# Designing a nanobody against a FeoA-like protein

The target is a ferrous iron transporter FeoA-like domain-containing protein from Bacteroidota.

Target sequence: MSVADAKTIRLSELPTGTRAVIKEHEQTDFKLTLMEMGCIPGEPVWIEMIAPMGDPMAIQIAGYYLSIRKQDAESIWVEVTPNYPNP

Starting nanobody, numbered sequentially rather than by an antibody scheme: DVQLVESGGGLVQAGGSLGLSCAASGTDVSNYIAGWYRQAPGKQREMVATSWPDGSTNYADSAKGRFTISRDNAKNTVYLQMNSLKPEDTAVYYCNYLNAGYLTPGPSYWGQGTQVTVSS

A model of the two together, with the target as the first chain:
């Protein structure tokens, strides 16, 4: 049975608390730094908090919390995880 | 070492009000992002409100206009005033402090949770 179509969106568009996986990065001057911090393809990610002005964002990535700019999140494509029951 | 003590939960009638507090000890959390989250049975944890070190606040759509987050850095405490409560607000409420610098991993501290039950 096919899983519902995976939705690929920018990380900046991911609703807070929605689970996703990193798919790819746009080419930017800060791409390598983001990948060094654990934002690599296949890694689970979600947004924990967003500042009221929309910047910065606190994300859960690679087992820890990391604050990133909105422009960082705009450069990252994620695949929304299919809807599974939470434990 | 670091402890968060939540209080203020309980049973309240729909339309009523309840104030939650979360006192931190063991570290100064003035520069942390403070947040209130909730989780109802069978649902994912969701953000309710956040308070940022610059004094700004953010609210989930379900909380806007009814809930107010505030903090008192002298008491190392964050508050959530909940008004016009609905049965849908029934959940365990958790406080959280997150010390995350830009591209710098930081600790996160969570309280044990306090039950809020809103009867119709």
């Amino acid at each position: 049975m096919s899983v519902a179509d995976a939705k690929t969106i920018r990380l900046s568009e991911l609703p807070t608390g929605t689970r996703a996986v990193i798919k790819e990065h746009e080419q930017t001057d800060f791409k390598l730094t983001l990948m060094e911090m654990g934002c690599i393809p296949g890694e689970p990610v979600w947004i924990e908090m967003i500042a009221p002005m929309g910047d910065p964002m606190a994300i859960q990535i690679a087992g820890y919390y990391l604050s990133i700019r909105k422009q960082d999140a705009e450069s990252i494509w994620v695949e929304v995880t299919p809807n599974y029951p939470n434990p | 070492d670091v402890q968060l003590v939540e209080s203020g939960g309980g049973l309240v009638q729909a339309g009523g009000s309840l104030g939650l507090s979360c006192a931190a000890s063991g570290t100064d959390v003035s520069n942390y992002i403070a947040g209130w989250y909730r989780q109802a049975p069978g649902k994912q944890r969701e953000m309710v409100a956040t308070s940022w070190p610059d004094g700004s606040t953010n609210y989930a759509d379900s909380a806007k206009g009814r809930f107010t987050i505030s903090r008192d850095n002298a008491k190392n405490t964050v508050y959530l005033q909940m008004n016009s409560l609905k049965p849908e607000d029934t959940a365990v409420y958790y406080c959280n402090y997150l010390n995350a610098g830009y591209l710098t991993p930081g600790p996160s501290y969570w309280g044990q949770g306090t039950q809020v039950t809103v009867s119709s």

However plausible they seem, all structures and binding effects here are computed predictions, not measurements.

## CDR1 and CDR3 along the target's strands

Problem: The starting design is the first baseline. Its Ile33, in CDR1, rests on target Met49, and its Leu103, in CDR3, shares a backbone hydrogen bond with target Ser67. What does p.Ile33Phe/p.Leu103Val do?

Solution: The variant ranks lower and is set aside. It cannot be placed reliably on the target, so contacts cannot show which change is responsible.

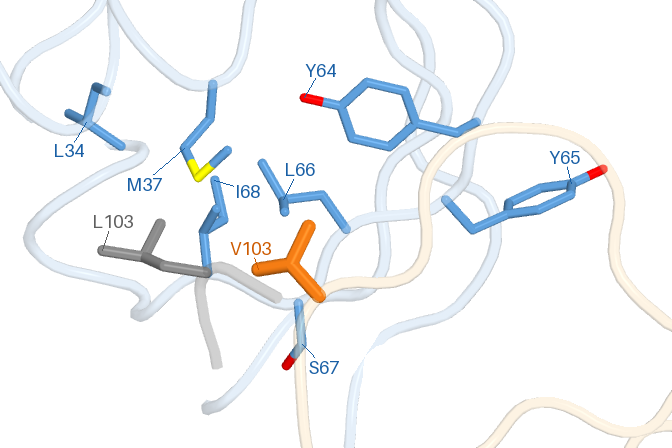
Binder p.Leu103Val overlaid on the baseline pose near target Leu66, Ser67 and Ile68, with the old side chain gray, the new one orange and target residues blue. These views use one predicted model apiece and draw its polar contacts as dashes; some don't hold up in repeat predictions, and the text doesn't count them.

Problem: Binder Leu103 holds target Ser67 only through its backbone. How does p.Leu103Tyr fare?

Solution: It is predicted to be beneficial and becomes the baseline. Tyr103 keeps the backbone bond, lies against target Phe30, Leu34, Ile68 and Asp72, and hydrogen-bonds to Asp72, which binder Tyr102 stops doing. A ring with a polar tip probably suits this hydrophobic patch with an acid at its edge.

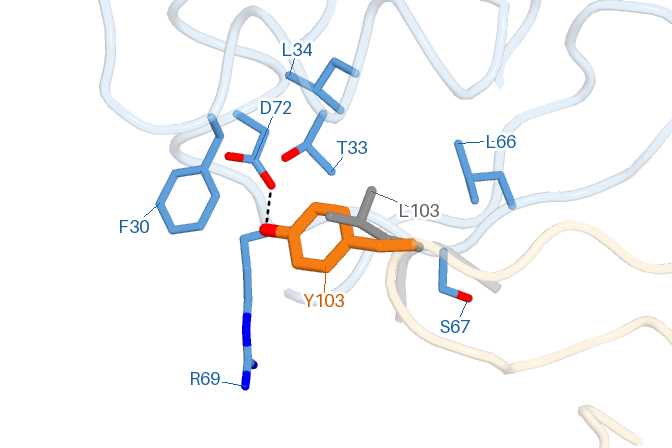
Binder p.Leu103Tyr with target Phe30, Leu34, Ser67 and Asp72.

Problem: In CDR3, Gly101 makes a backbone hydrogen bond with target Ser67, and Ser108 touches target Tyr65. What follows from p.Gly101Thr/p.Ser108Tyr?

Solution: The modelled interface improves greatly, and both changes are carried forward. Thr101 only grazes Ser67, while Tyr108 covers target Glu48, Met49 and Tyr65 and hydrogen-bonds to Glu48. A ring spanning two strands is a plausible source of the gain, although neither change is tested alone.

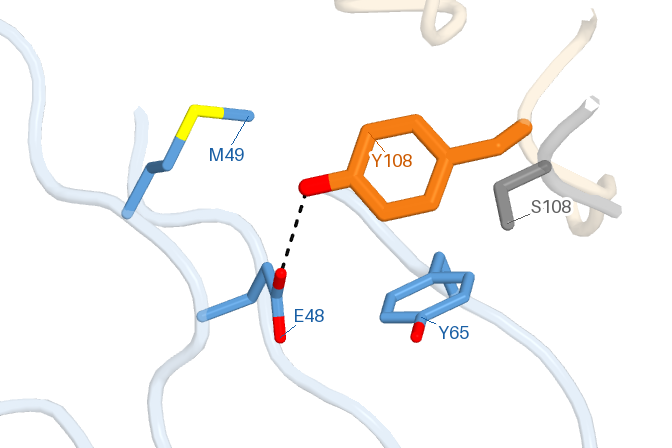
Binder p.Ser108Tyr with target Glu48, Met49 and Tyr65.

## The target surface from Glu48 to Asp72

Problem: Binder Tyr102 now hydrogen-bonds to target Asp55 and lies against Pro56, Ile68 and Arg69. With target acids nearby, what does p.Tyr102Arg do?

Solution: It is expected to hurt badly, and the baseline stands. Arg102 forms a salt bridge with target Asp72 and touches Arg69 and Gln71, but leaves Asp55, Pro56 and Ile68. Binder Tyr103 also loses target Phe30. The charge pair apparently cannot replace the ring's fit.

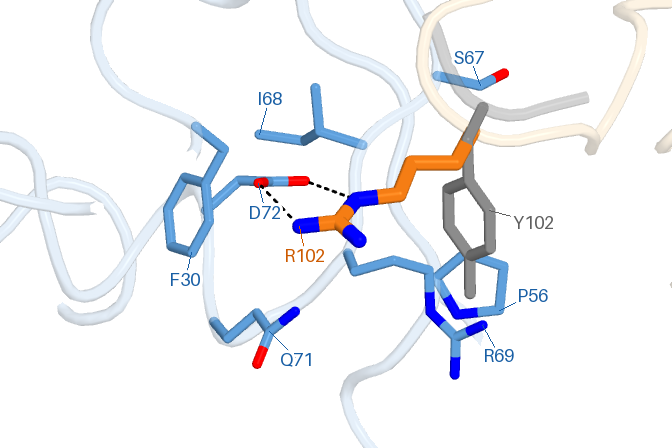
Binder p.Tyr102Arg with target Pro56, Arg69, Gln71 and Asp72.

Problem: Ser56 in CDR2 touches target Pro52, while binder Tyr108 spans target Glu48, Met49 and Tyr65. Where does p.Ser56Val/p.Tyr108His rank?

Solution: It ranks far lower and is dropped. Val56 still touches Pro52, and His108 keeps Tyr65 and the hydrogen bond to Glu48 but no longer reaches Met49. The smaller ring may cover too little surface, though the valine could also contribute.

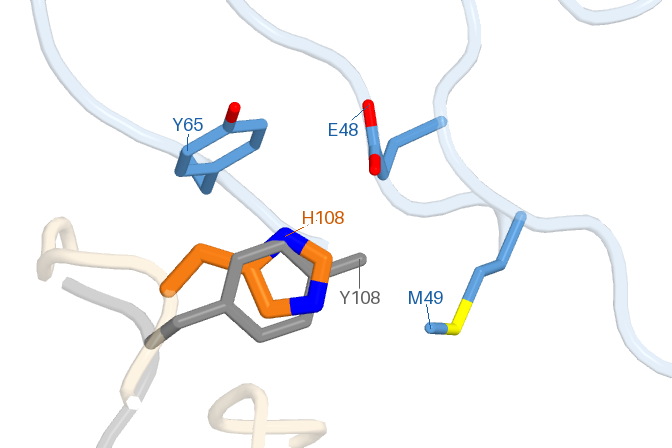
Binder p.Tyr108His with target Glu48, Met49 and Tyr65.

Problem: Asn58 in CDR2 skims target Ile50 and Pro52, and Gly106 in CDR3 pairs its backbone with target Tyr65. What is the effect of p.Asn58Val/p.Gly106Val?

Solution: The pair is predicted to be strongly deleterious and is not kept. Val58 rests on Pro52 and Val106 retains the backbone bond, but binder Tyr108 loses target Met49 and its hydrogen bond to Glu48. Replacing flexible glycine with a branched residue may shift this end of CDR3, although that change is not isolated.

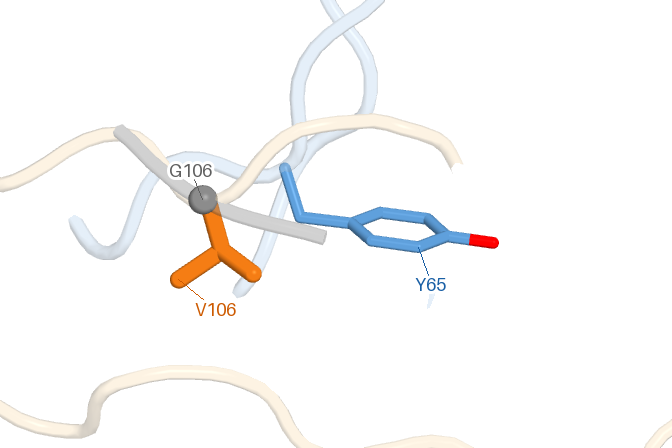
Binder p.Gly106Val beside target Tyr65.

Problem: Binder Ile33 contacts target Met49, and binder Tyr103 sits among target Phe30, Thr33, Leu34, Ile68 and Asp72. What happens when p.Ile33Tyr/p.Tyr103Trp enlarges both?

Solution: The modelled interface deteriorates, so the baseline stays. Tyr33 still meets Met49, and Trp103 keeps the tyrosine's partners while adding target Arg69. Elsewhere, binder Tyr108 loses its hydrogen bond to target Glu48. Contacts at the changed positions do not explain the decline.

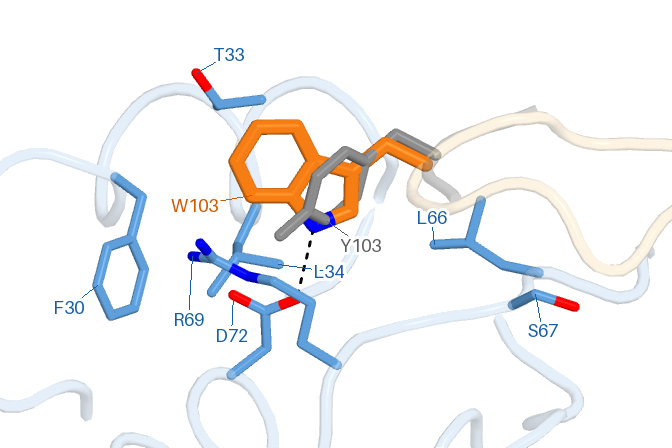
Binder p.Tyr103Trp with target Phe30, Leu34, Arg69 and Asp72.

Problem: Ala100 in CDR3 makes only glancing contact with target Pro56 and Ser67. How does p.Ala100Gln fare?

Solution: It is predicted to be very damaging, and alanine stays. Gln100 engages those residues no more closely, and binder Pro105 loses contact with target Leu66. This hardly explains so large an effect, but the loop may need a small residue here to hold its shape.

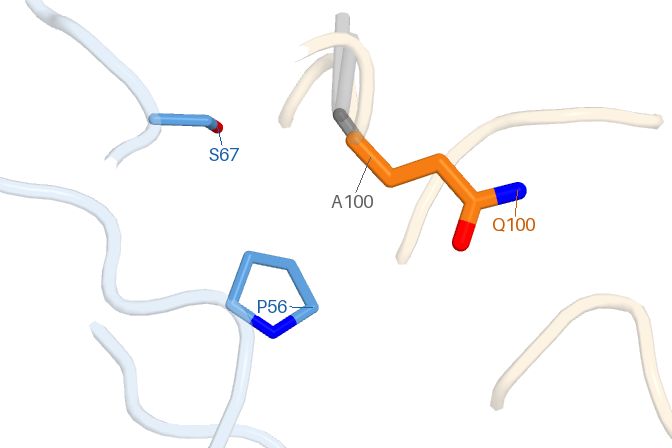
Binder p.Ala100Gln with target Pro56 and Ser67.

## Aromatic side chains of CDR3 and CDR2

Problem: Besides their ring contacts, binder Tyr102 and Tyr108 hydrogen-bond to target Asp55 and Glu48, respectively. What comes of p.Tyr102Phe/p.Tyr108Asn?

Solution: The variant ranks much lower and is discarded. Phe102 keeps the ring contacts but has no hydroxyl to offer Asp55, and Asn108 touches only target Tyr65. Both lost hydrogen bonds and the reduced coverage probably matter, in unknown proportions.

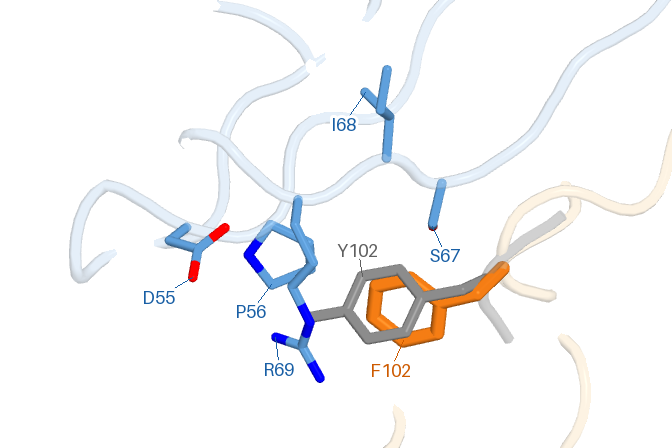
Binder p.Tyr102Phe with target Asp55, Pro56, Ile68 and Arg69.

Problem: Binder Tyr103 occupies the patch around target Leu34, and binder Tyr108 lies across target Glu48, Met49 and Tyr65. What does p.Tyr103Ile/p.Tyr108Trp do?

Solution: It is expected to hurt severely, and neither change is kept. No dependable bound arrangement emerges, so there are no contacts to interpret. Losing one ring while enlarging the other may disturb two anchors at once.

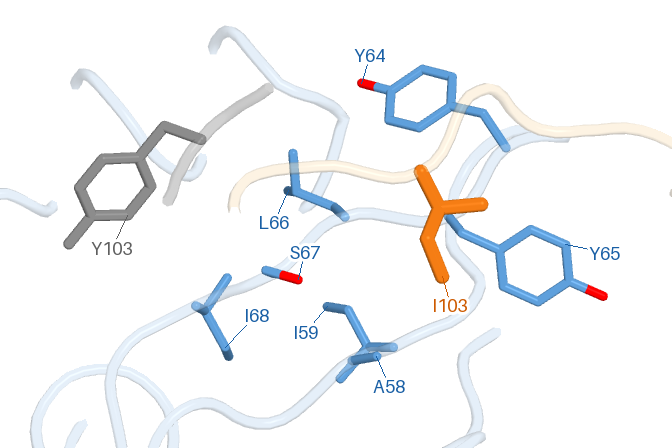
Binder p.Tyr103Ile overlaid on the baseline pose near target Leu66, Ser67 and Ile68.

Problem: Trp52 in CDR2 lies against target Met49, Ile50, Ala51, Pro52 and Pro56. What is the result of p.Trp52Pro in the binder?

Solution: The change is predicted to be highly deleterious, and tryptophan remains. The variant's position on the target is uncertain. Proline presumably cannot replace the broad indole surface, and it may also distort the CDR2 backbone.

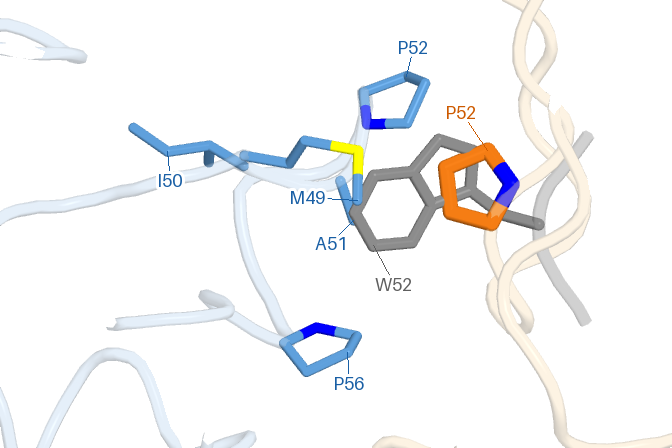
Binder p.Trp52Pro overlaid on the baseline pose near target Met49, Ile50, Pro52 and Pro56.

Problem: Binder Tyr103 combines hydrophobic packing with a hydrogen bond to target Asp72. What happens when p.Tyr103Phe removes just its hydroxyl?

Solution: The variant ranks lower, leaving the baseline in place. Phe103 touches the same residues and keeps the backbone bond to target Ser67, but the hydrogen bond to Asp72 is gone. This clean comparison suggests that the hydroxyl itself contributes.

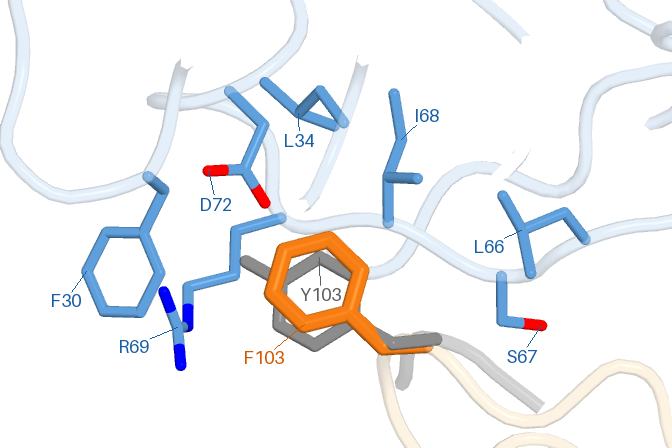
Binder p.Tyr103Phe with target Phe30, Leu34, Ile68 and Asp72.

Problem: Binder Tyr108 hydrogen-bonds to target Glu48 while covering Met49 and Tyr65. How does p.Tyr108Glu compare?

Solution: The modelled interface deteriorates sharply, and tyrosine is retained. Glu108 packs only against Tyr65 and brings its negative charge close to Glu48. Repulsion probably adds to the cost of losing the ring and its hydrogen bond.

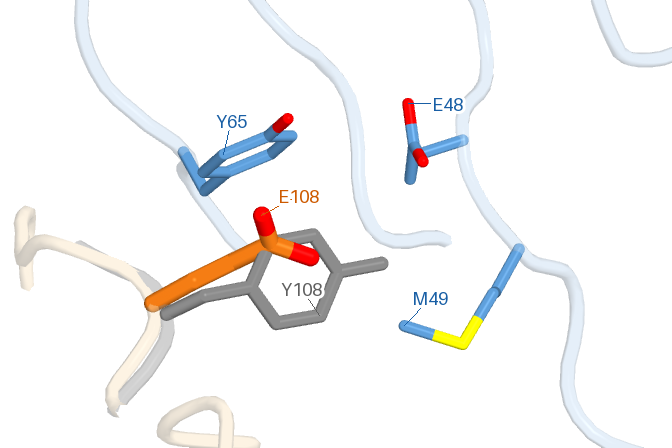
Binder p.Tyr108Glu with target Glu48, Met49 and Tyr65.

## The target's Pro52 loop and Ser67 strand

Problem: Binder Asn58 lies just within reach of target Ile50 and Pro52, and Pro107 in CDR3 brushes target Tyr65. What does p.Asn58Met/p.Pro107Lys do?

Solution: The pair is predicted to be advantageous and becomes the baseline. Met58 settles against Pro52, while Lys107 has little contact with Tyr65. A flexible, nonpolar side chain plausibly suits the target's proline ring, but the credit cannot be divided between the changes.

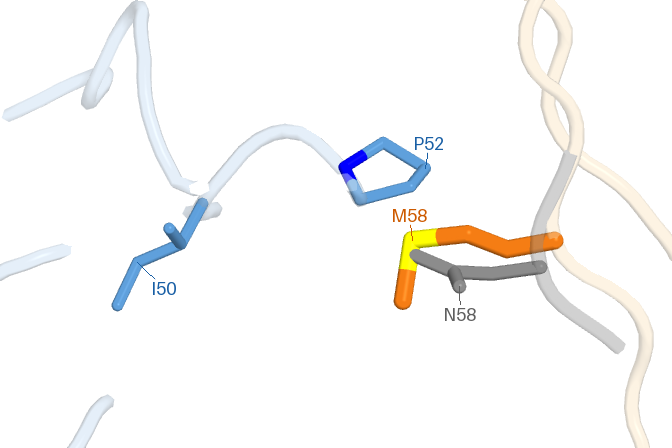
Binder p.Asn58Met with target Ile50 and Pro52.

Problem: In this baseline, binder Tyr103 still fills its hydrophobic patch and bonds to target Ser67 and Asp72. What follows from p.Tyr103Val?

Solution: It ranks far lower and is rejected. Val103 makes no lasting contact with the target. Binder Thr101 takes over the backbone bond to Ser67, and binder Tyr102 switches its hydrogen bond from target Asp55 to Asp72, leaving Pro56 and Arg69. Valine seems too short to anchor the loop in its former place.

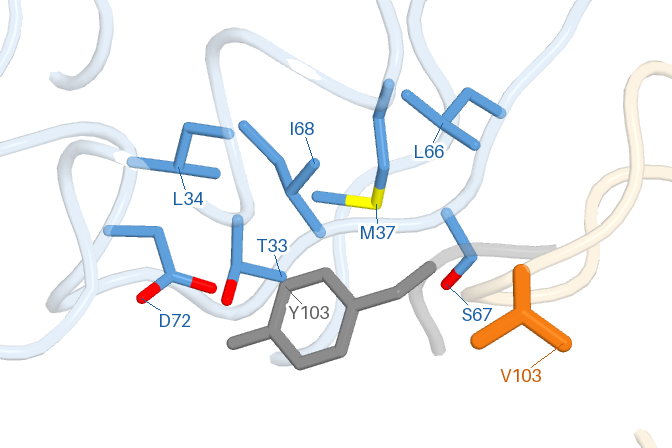
Binder p.Tyr103Val with target Leu34, Ser67, Ile68 and Asp72.

Problem: Binder Ser56 rests against target Pro52. What is the effect of p.Ser56Ala?

Solution: It is predicted to be about neutral, and the baseline keeps serine. Ala56 makes the same contact, suggesting that the hydroxyl adds little here.

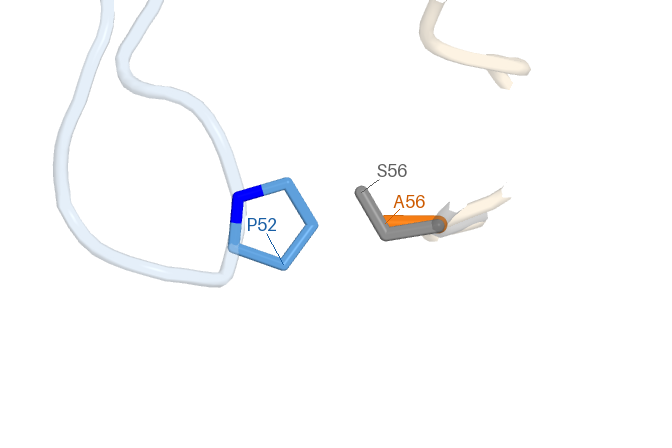
Binder p.Ser56Ala beside target Pro52.

## The whole interface

The best design carries p.Asn58Met/p.Gly101Thr/p.Leu103Tyr/p.Pro107Lys/p.Ser108Tyr. It ranks far higher than the start, and its interface is predicted with confidence.

Final sequence: DVQLVESGGGLVQAGGSLGLSCAASGTDVSNYIAGWYRQAPGKQREMVATSWPDGSTMYADSAKGRFTISRDNAKNTVYLQMNSLKPEDTAVYYCNYLNATYYTPGKYYWGQGTQVTVSS

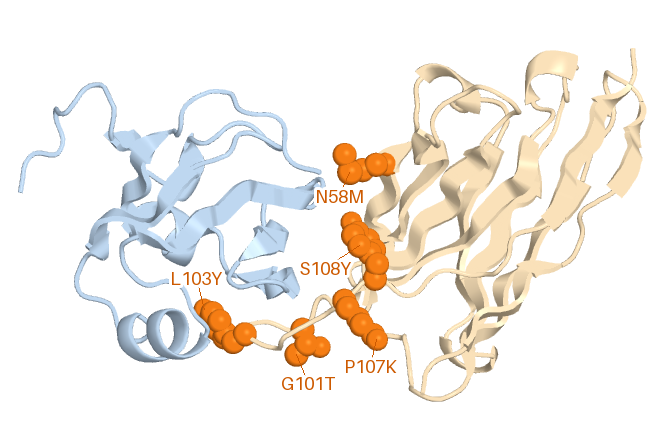
The final complex, with the target pale blue, the binder pale orange and side chains that differ from the start as orange spheres.

The predictions favor a CDR3 that binds the target strand through backbone hydrogen bonds, from binder positions 103 and 106 to target Ser67 and Tyr65, and presents tyrosines that each combine packing with a hydrogen bond to an acid. Binder Tyr102 covers target Pro56, Ile68 and Arg69 and bonds to Asp55. Binder Tyr103 fills the patch around target Phe30 and Leu34 and bonds to Asp72. Binder Tyr108 spans target Met49 and Tyr65 and bonds to Glu48.

In CDR2, they favor keeping the broad ring of Trp52 against the target's Met49 to Pro56 stretch, with either serine or alanine at binder position 56. Binder Met58 and Lys107 are supported only as a pair, and Thr101 only together with Tyr108.

The binder changes predicted to be worth avoiding are arginine at 102, valine or loss of the hydroxyl at 103, a negative charge at 108, proline at 52 and glutamine at 100. Keeping Ile33 and Gly106 also looks prudent, although that evidence comes only from paired changes.